# Fitting a nanobody to a death-on-curing toxin

The surface this nanobody covers is made of helices and adjoining loops, including the target's C-terminal tail, and mixes acidic side chains with hydrophobic ones. The target is a death-on-curing family toxin from a type II toxin-antitoxin system of Bacillaceae.

Target sequence: MKFEYLTYEDIIDIHDLALERYGGLQGHDKGCIEAKVAMPQEGFGDFEYYPRLFQKAAVYMYFITINHCFKDGNKRSGYLAASTFLNLNGYRIIVGNEELFNKCIEIADKKSRPILEDVEMWLEKYSEIYDYENDLDV

Starting nanobody: EVQLVESGGGLVQPGGSLRLSCVGSGRTSSIYVSGWYRQAPGQEPEFLARIISNGETKYADSVKGRFTISRDLAKSTVYLQMDYLKPEDTAVYYCNAISRLFLQGAWGQGTQVTVSS

The predicted pose of the binder on its target:
Amino acid sequence: MKFEYLTYEDIIDIHDLALERYGGLQGHDKGCIEAKVAMPQEGFGDFEYYPRLFQKAAVYMYFITINHCFKDGNKRSGYLAASTFLNLNGYRIIVGNEELFNKCIEIADKKSRPILEDVEMWLEKYSEIYDYENDLDV
Amino acid sequence: EVQLVESGGGLVQPGGSLRLSCVGSGRTSSIYVSGWYRQAPGQEPEFLARIISNGETKYADSVKGRFTISRDLAKSTVYLQMDYLKPEDTAVYYCNAISRLFLQGAWGQGTQVTVSS
């Protein structure tokens, strides 16, 4: 199955909008962001390390949150990237931004950090099928 | 943020044609879906057409074959070509867009189309 992935520009725009809404300082490491853009599709030959839709969403959320590619806004960029990726692929997250942010706080805390599979399961549990390209009335 | 402005409405005789334009400004590269709707007084809004980022289109049955949605990405503009217009096409026509980012929607102010002898 072919998914629609986030681009470098998508991740930068997501971060810019997060800072506009929640504040924080601009700044990022371009190579760090490029690695996060590539990560959901990484693999060997035909084998993908992250073959499932919600696993890929969790990769965005988890590694953008913890790898600190941005000076500020890493947690918000993490969950907004996962949400945007899911929207592009026919799903929406049904919990609010406060709950998403709190999940990213948990991910960032080395003592309580869930494993990637726990984040995948959490995202799948709190997502529903949604065709937002037809939301405007078809 | 994306801002949209419609133009091209006006008075036209039955059987005539009009081309509506919807010019976008702001973060227009993030636009994933663009669409056209219309609303006549006392009626619910009616979907007419949409175009998504990969170029795929969809039309309401009521306008299929008469209306054509298209775009010029360099001008950040979406068009609605309306042919064989009928009095029942009289309405205010609105364009809209949804961004890839946060599903943020934007609407234009509307442009009046009047089809009358």

All structures and binding effects described here are computed, and none is measured. Residues are numbered sequentially along each chain, not by an antibody scheme. Each candidate makes replacements in the working design, the best binder so far; CDR1, CDR2 and CDR3 are its binding loops.

## Asparagine 96 to aspartate, serine 99 to glycine

Predicted affinity decreases with these CDR3 replacements. They add a negative charge and backbone flexibility, but neither this candidate nor the starting nanobody can be placed reliably on the target, so contacts offer no explanation.

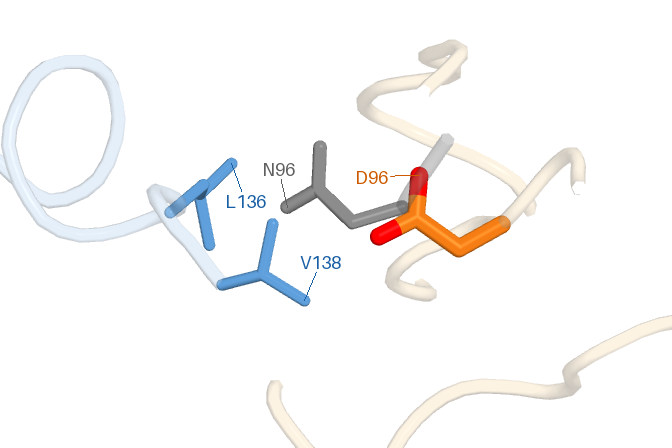
Asparagine 96 to aspartate is shown with target Leu136 and Val138, the old side chain in gray, the new in orange and the target's residues in blue. Only one of the repeated predictions is pictured each time, with dashes for its possible hydrogen bonds; some don't hold up in repeat predictions, and the text doesn't count them.

## Arginine 50 to tyrosine, isoleucine 52 to leucine, leucine 101 to arginine, phenylalanine 102 to tyrosine

Predicted binding is weaker than for the starting nanobody. CDR2 loses a positive charge, while CDR3 gains one and becomes more polar. The binding geometry remains uncertain, and no single replacement can be blamed.

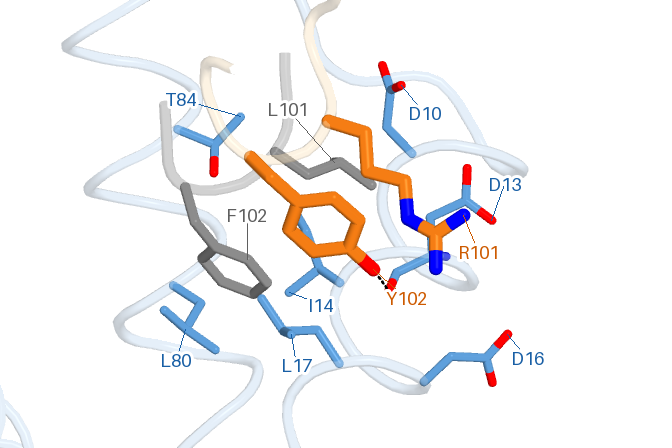
Leucine 101 to arginine and phenylalanine 102 to tyrosine appear with target Asp13, Ile14, Leu17 and Leu80.

## Isoleucine 52 to tryptophan, phenylalanine 102 to aspartate

Computed binding goes down, and the starting nanobody remains the working design. CDR2 acquires a bulky ring and CDR3 trades one for a carboxylate, again without a dependable complex to interpret.

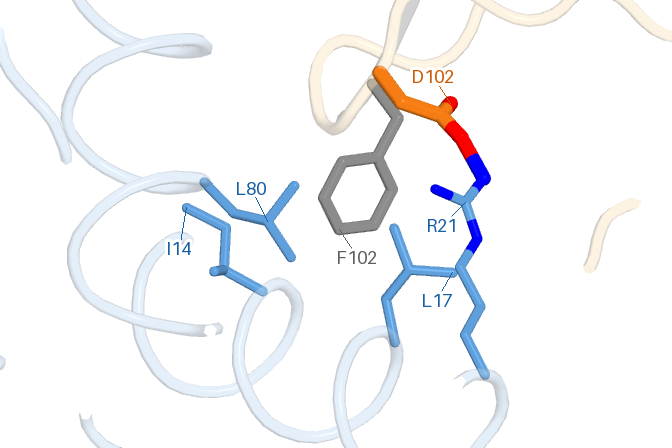
Phenylalanine 102 to aspartate is drawn with target Ile14, Leu17, Arg21 and Leu80.

## Serine 30 to glutamine, glycine 105 to glutamine

Predicted affinity increases, and this candidate becomes the working design. The nanobody now takes a well-defined position. In CDR1, Gln30 hydrogen-bonds to target Asp13. In CDR3, Gln105 hydrogen-bonds to the backbone of target Asp135 and Asp137 and lies against Leu136 and Asp137.

Glutamine reaches farther than serine or glycine and can donate hydrogen bonds to carboxylates and backbone carbonyls. The pair may therefore tether both a helix and the tail, though their contributions cannot be separated.

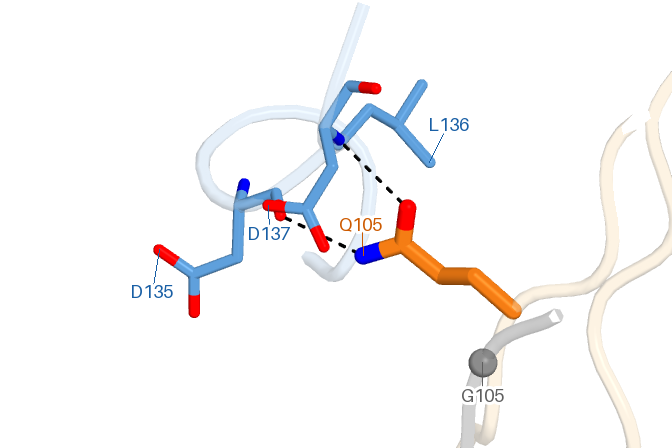
Glycine 105 to glutamine is shown with target Asp135, Leu136 and Asp137.

## Lysine 58 to serine, leucine 101 to isoleucine, leucine 103 to glutamate, glutamine 105 to arginine

Predicted binding is much weaker, and the candidate is dropped. In the working design, Lys58 of CDR2 only grazes target Glu133. In CDR3, Leu101 rests on target Asp13, Ile14 and Leu17, Leu103 meets target Asn87 and Tyr130, and Gln105 holds the tail. After the replacements, no reliable arrangement remains. Forcing a charge into the snug site of Leu103 is a plausible cause, but any of the four could contribute.

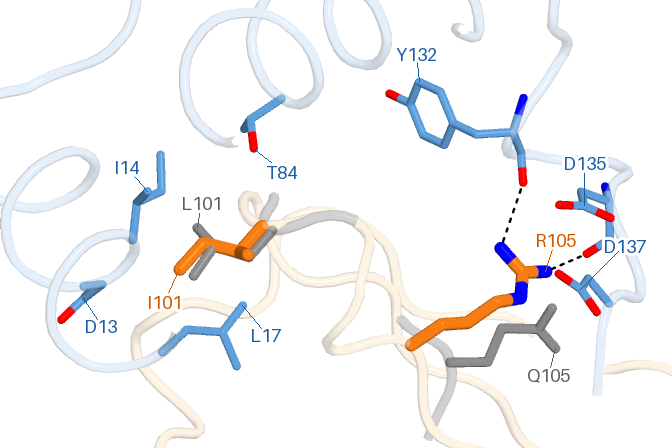
Leucine 101 to isoleucine and glutamine 105 to arginine appear with target Ile14, Leu17, Asp135 and Asp137.

## Serine 34 to methionine, serine 53 to arginine, phenylalanine 102 to leucine, glutamine 105 to glutamate

This combination is expected to reduce affinity and is not kept. Neither serine, in CDR1 or CDR2, has a steady target partner, whereas Phe102 sits against target Leu17 and Leu80. The candidate's placement becomes uncertain, perhaps because Glu105 brings negative charge toward target Asp135 and Asp137 and lacks glutamine's hydrogen-bond donor.

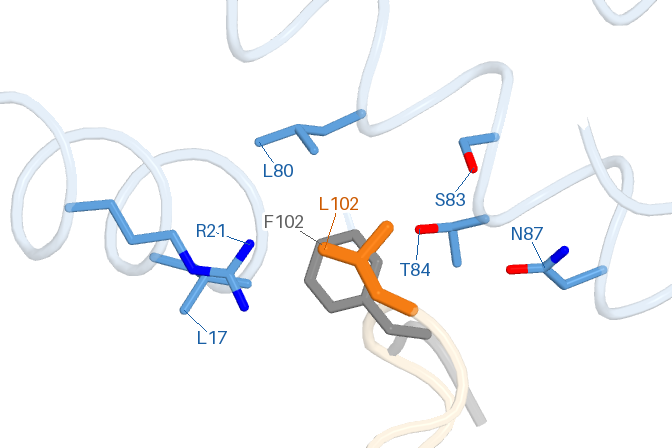
Phenylalanine 102 to leucine is drawn with target Leu17, Leu80 and Thr84.

## Isoleucine 31 to leucine, tyrosine 32 to lysine, leucine 101 to isoleucine, glutamine 105 to threonine

Computed binding goes down, so the working design stands. In CDR1, position 31 stays without a lasting contact, while Lys32 keeps tyrosine's contact with target Leu88, adds Tyr132 and forms a salt bridge with Glu4. Binder Ile101 retains target Ile14 and Leu17 but exchanges Asp13 for Asp10.

The shorter Thr105, however, lets go of the tail, and framework residues Pro45 and Trp107 lose target Val138 and Asp137, respectively. These losses may outweigh the new salt bridge.

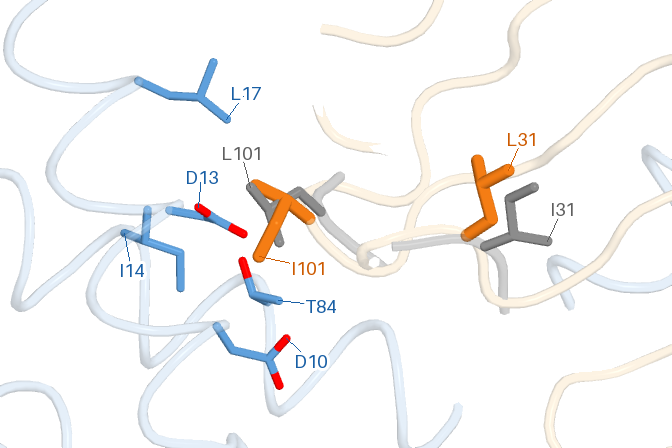
Leucine 101 to isoleucine and isoleucine 31 to leucine are shown with target Asp10, Asp13, Ile14 and Leu17.

## Tyrosine 32 to leucine, isoleucine 52 to asparagine, leucine 101 to valine, phenylalanine 102 to leucine

Predicted binding is stronger, and all four replacements carry forward. Binder Leu32 touches target Tyr132 as well as Leu88. In CDR2, Asn52 hydrogen-bonds to target Glu133, where isoleucine had no steady partner. Binder Val101 narrows its contacts to target Ile14, and Leu102 keeps target Leu17 and Leu80 while its backbone gains a hydrogen bond to Thr84.

Along the tail, framework Tyr37 gains a hydrogen bond to the backbone of target Leu136, while binder Gln105 loses its bond to Asp135. Smaller hydrophobic side chains may let the loops settle more comfortably. Leu102 also belonged to an earlier, discarded candidate, a reminder that a group's outcome says little about each member.

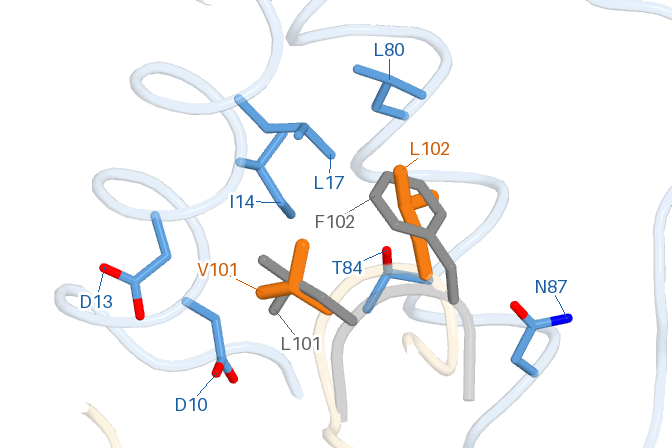
Phenylalanine 102 to leucine and leucine 101 to valine appear with target Ile14, Leu17, Leu80 and Thr84.

## Arginine 50 to lysine, serine 99 to threonine

This pair is expected to enhance affinity and joins the working design. In CDR2, Arg50 lies against target Glu133 and Leu136 and forms salt bridges with Glu133 and Asp137. Lysine keeps the Asp137 bridge and hydrogen-bonds to the Glu133 backbone. Position 99 makes no stable target contact before or after, and framework Phe47 loses target Leu136. The slimmer cation may fit the acidic tail better, but the contacts do not clearly explain the gain.

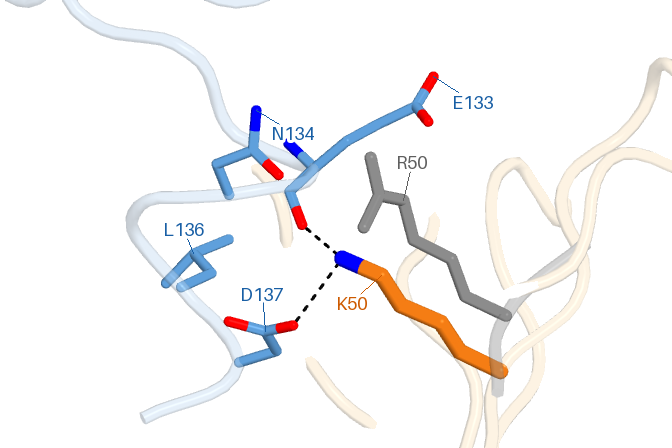
Arginine 50 to lysine is drawn with target Glu133, Asn134, Leu136 and Asp137.

## Lysine 50 to arginine, valine 101 to isoleucine, leucine 102 to arginine, leucine 103 to threonine

Predicted affinity decreases, and the candidate is set aside. Binder Arg50 trades lysine's interactions for a salt bridge with target Glu133, and Ile101 reaches target Asp10 and Asp13 besides Ile14. Binder Arg102 leaves target Leu17 and hydrogen-bonds to target Ser83 and Asn97. Binder Thr103 keeps target Asn87 and Tyr132 but swaps packing against Tyr130 for a hydrogen bond.

Polar groups must shed water to enter an interface, so the new bonds may not repay the loss of two leucines.

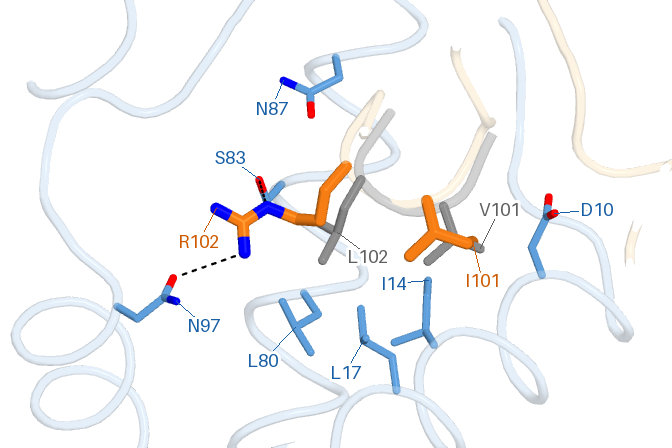
Leucine 102 to arginine and valine 101 to isoleucine are shown with target Asp10, Ile14, Leu17, Leu80, Ser83 and Asn97.

## Arginine 27 to isoleucine, leucine 32 to phenylalanine, leucine 102 to tryptophan, leucine 103 to phenylalanine

Predicted binding is weaker, leaving the working design unchanged. In CDR1, Ile27 forfeits arginine's salt bridge with target Asp13. Binder Phe32 and Phe103 keep the leucines' partners, while Trp102 adds target Arg21 but loses the backbone bond to Thr84. The nanobody shifts, and its Lys50 loses the bond to target Glu133. The larger rings may displace it, although the missing salt bridge could matter as much.

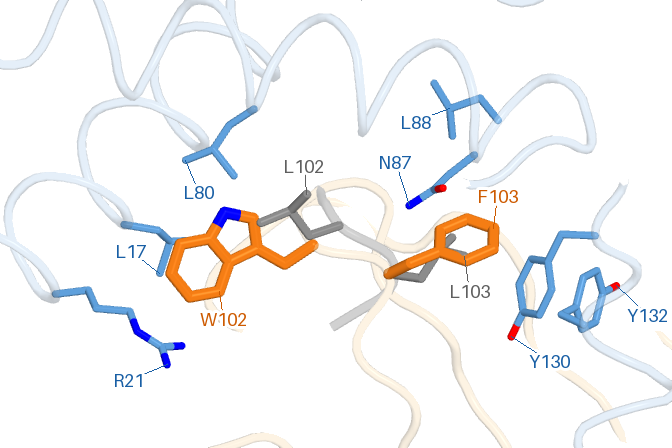
Leucine 102 to tryptophan and leucine 103 to phenylalanine appear with target Leu17, Arg21, Leu80, Asn87, Tyr130 and Tyr132.

## Glutamine 30 to methionine, leucine 103 to aspartate

Computed binding goes down sharply, and neither replacement is kept. In the working design, Gln30 only brushes target Glu9, Asp10 and Asp13, whereas Leu103 nestles among target Asn87, Tyr130 and Tyr132. The candidate has no trustworthy placement. As with glutamate earlier, a carboxylate at 103 probably suits this aromatic site poorly, though neither acid is tested alone.

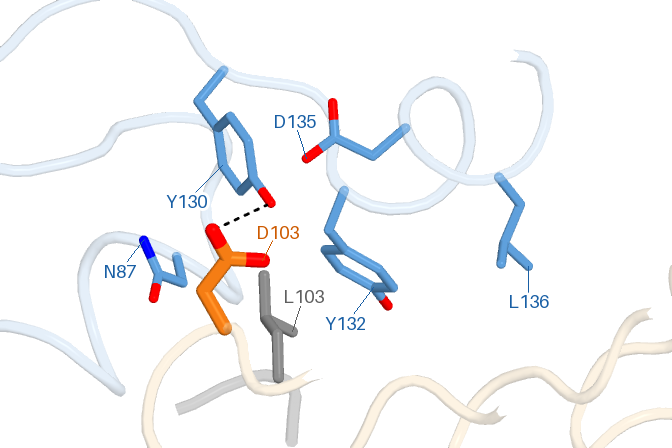
Leucine 103 to aspartate is drawn with target Asn87, Tyr130 and Tyr132.

## Valine 33 to alanine, serine 34 to methionine, serine 53 to lysine, asparagine 54 to aspartate

Computed binding goes up, making this the working design. None of the new CDR1 or CDR2 side chains contacts the target consistently, and Ala33 gives up valine's contacts with target Tyr132 and Glu133. Elsewhere, framework Pro45 and Phe47 regain target Val138 and Leu136, respectively, and Lys50 adds a hydrogen bond to the backbone of target Tyr132, while binder Ile98 loses Leu136. The benefit seems indirect, perhaps through reseating the nanobody against the tail.

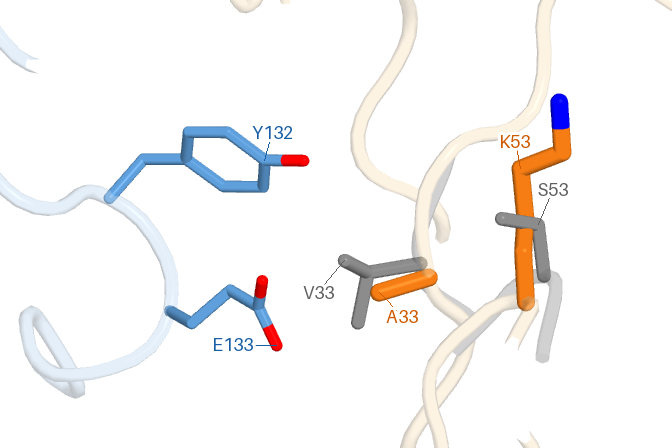
Valine 33 to alanine and serine 53 to lysine are shown with target Tyr132 and Glu133.

## Threonine 28 to valine, lysine 50 to arginine, isoleucine 98 to aspartate, leucine 102 to phenylalanine

Predicted affinity decreases greatly, so the candidate is discarded. Beforehand, Thr28 in CDR1 has no regular partner, Lys50 bonds to the backbone of target Tyr132 and Glu133, Ile98 in CDR3 leans on target Tyr132, and Leu102 engages target Leu17, Leu80 and Thr84. Afterward, the complex is poorly defined. Arg50 and Phe102 both occur in earlier well-defined complexes, which casts suspicion on the charge at 98 without proving it responsible.

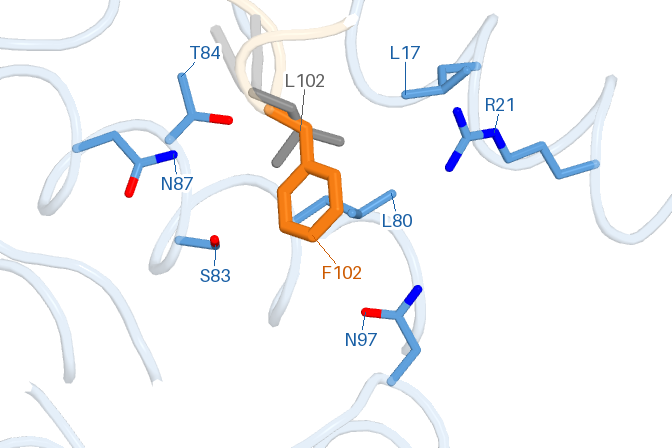
Leucine 102 to phenylalanine appears with target Leu17, Leu80 and Thr84.

## Serine 29 to tyrosine, glutamine 30 to valine

These CDR1 replacements are expected to reduce affinity substantially and are not adopted. Where serine had no steady contact, Tyr29 lies on target Asp13 and Leu17 and hydrogen-bonds to Glu20. Binder Val30 touches target Glu9 but cannot reproduce glutamine's hydrogen bond to Asp13. Binder Arg27 moves from target Asp13 to Asp16, and framework Tyr37 and Pro45 lose target Val138. The new helix contacts may come at the expense of the hold on the tail.

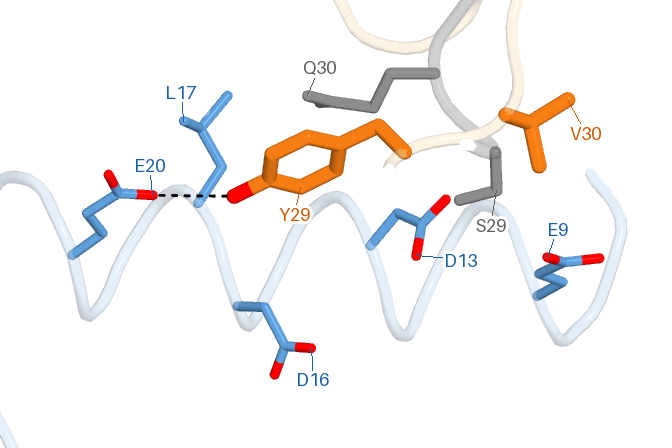
Serine 29 to tyrosine and glutamine 30 to valine are drawn with target Glu9, Asp13, Asp16, Leu17 and Glu20, with the old binder superimposed on the new pose.

## What this target wants from a binder

The best design overall is the one that adds Ala33, Met34, Lys53 and Asp54 to the previously retained Gln30, Leu32, Lys50, Asn52, Thr99, Val101, Leu102 and Gln105. Its predicted binding is far stronger than the starting nanobody's, and its interface is modelled with confidence.

Final sequence: EVQLVESGGGLVQPGGSLRLSCVGSGRTSQILAMGWYRQAPGQEPEFLAKINKDGETKYADSVKGRFTISRDLAKSTVYLQMDYLKPEDTAVYYCNAITRVLLQQAWGQGTQVTVSS

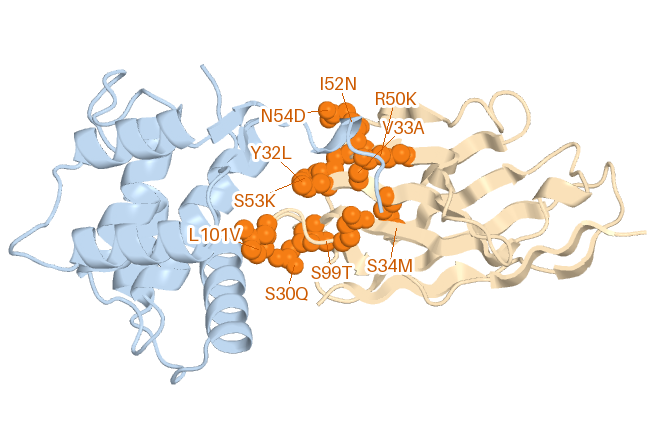
The whole final complex shows the target in pale blue and the binder in pale orange, with side chains that differ from the start as orange spheres.

The predictions favor a center of medium-sized aliphatic side chains: Val101 on target Ile14, Leu102 on target Leu17 and Leu80, Leu103 among target Asn87, Tyr130 and Tyr132, and Leu32 and Ile98 against target Tyr132. Framework Tyr37, Pro45, Phe47 and Trp107 provide a hydrophobic bed for the tail's Leu136 and Val138.

Around that center, they favor cations and hydrogen-bond donors. Binder Arg27 and Gln30 meet target Asp13, Arg100 pairs with target Glu4 and Asp10, Lys50 holds the backbone of target Tyr132 and Glu133, and Asn52 bonds to target Glu133.

The predictions disfavor candidates with acids at binder positions 98, 102, 103 or 105, several large rings in place of the central leucines, or replacements that loosen the tail. Because every candidate combines replacements, these preferences remain inferences about each position.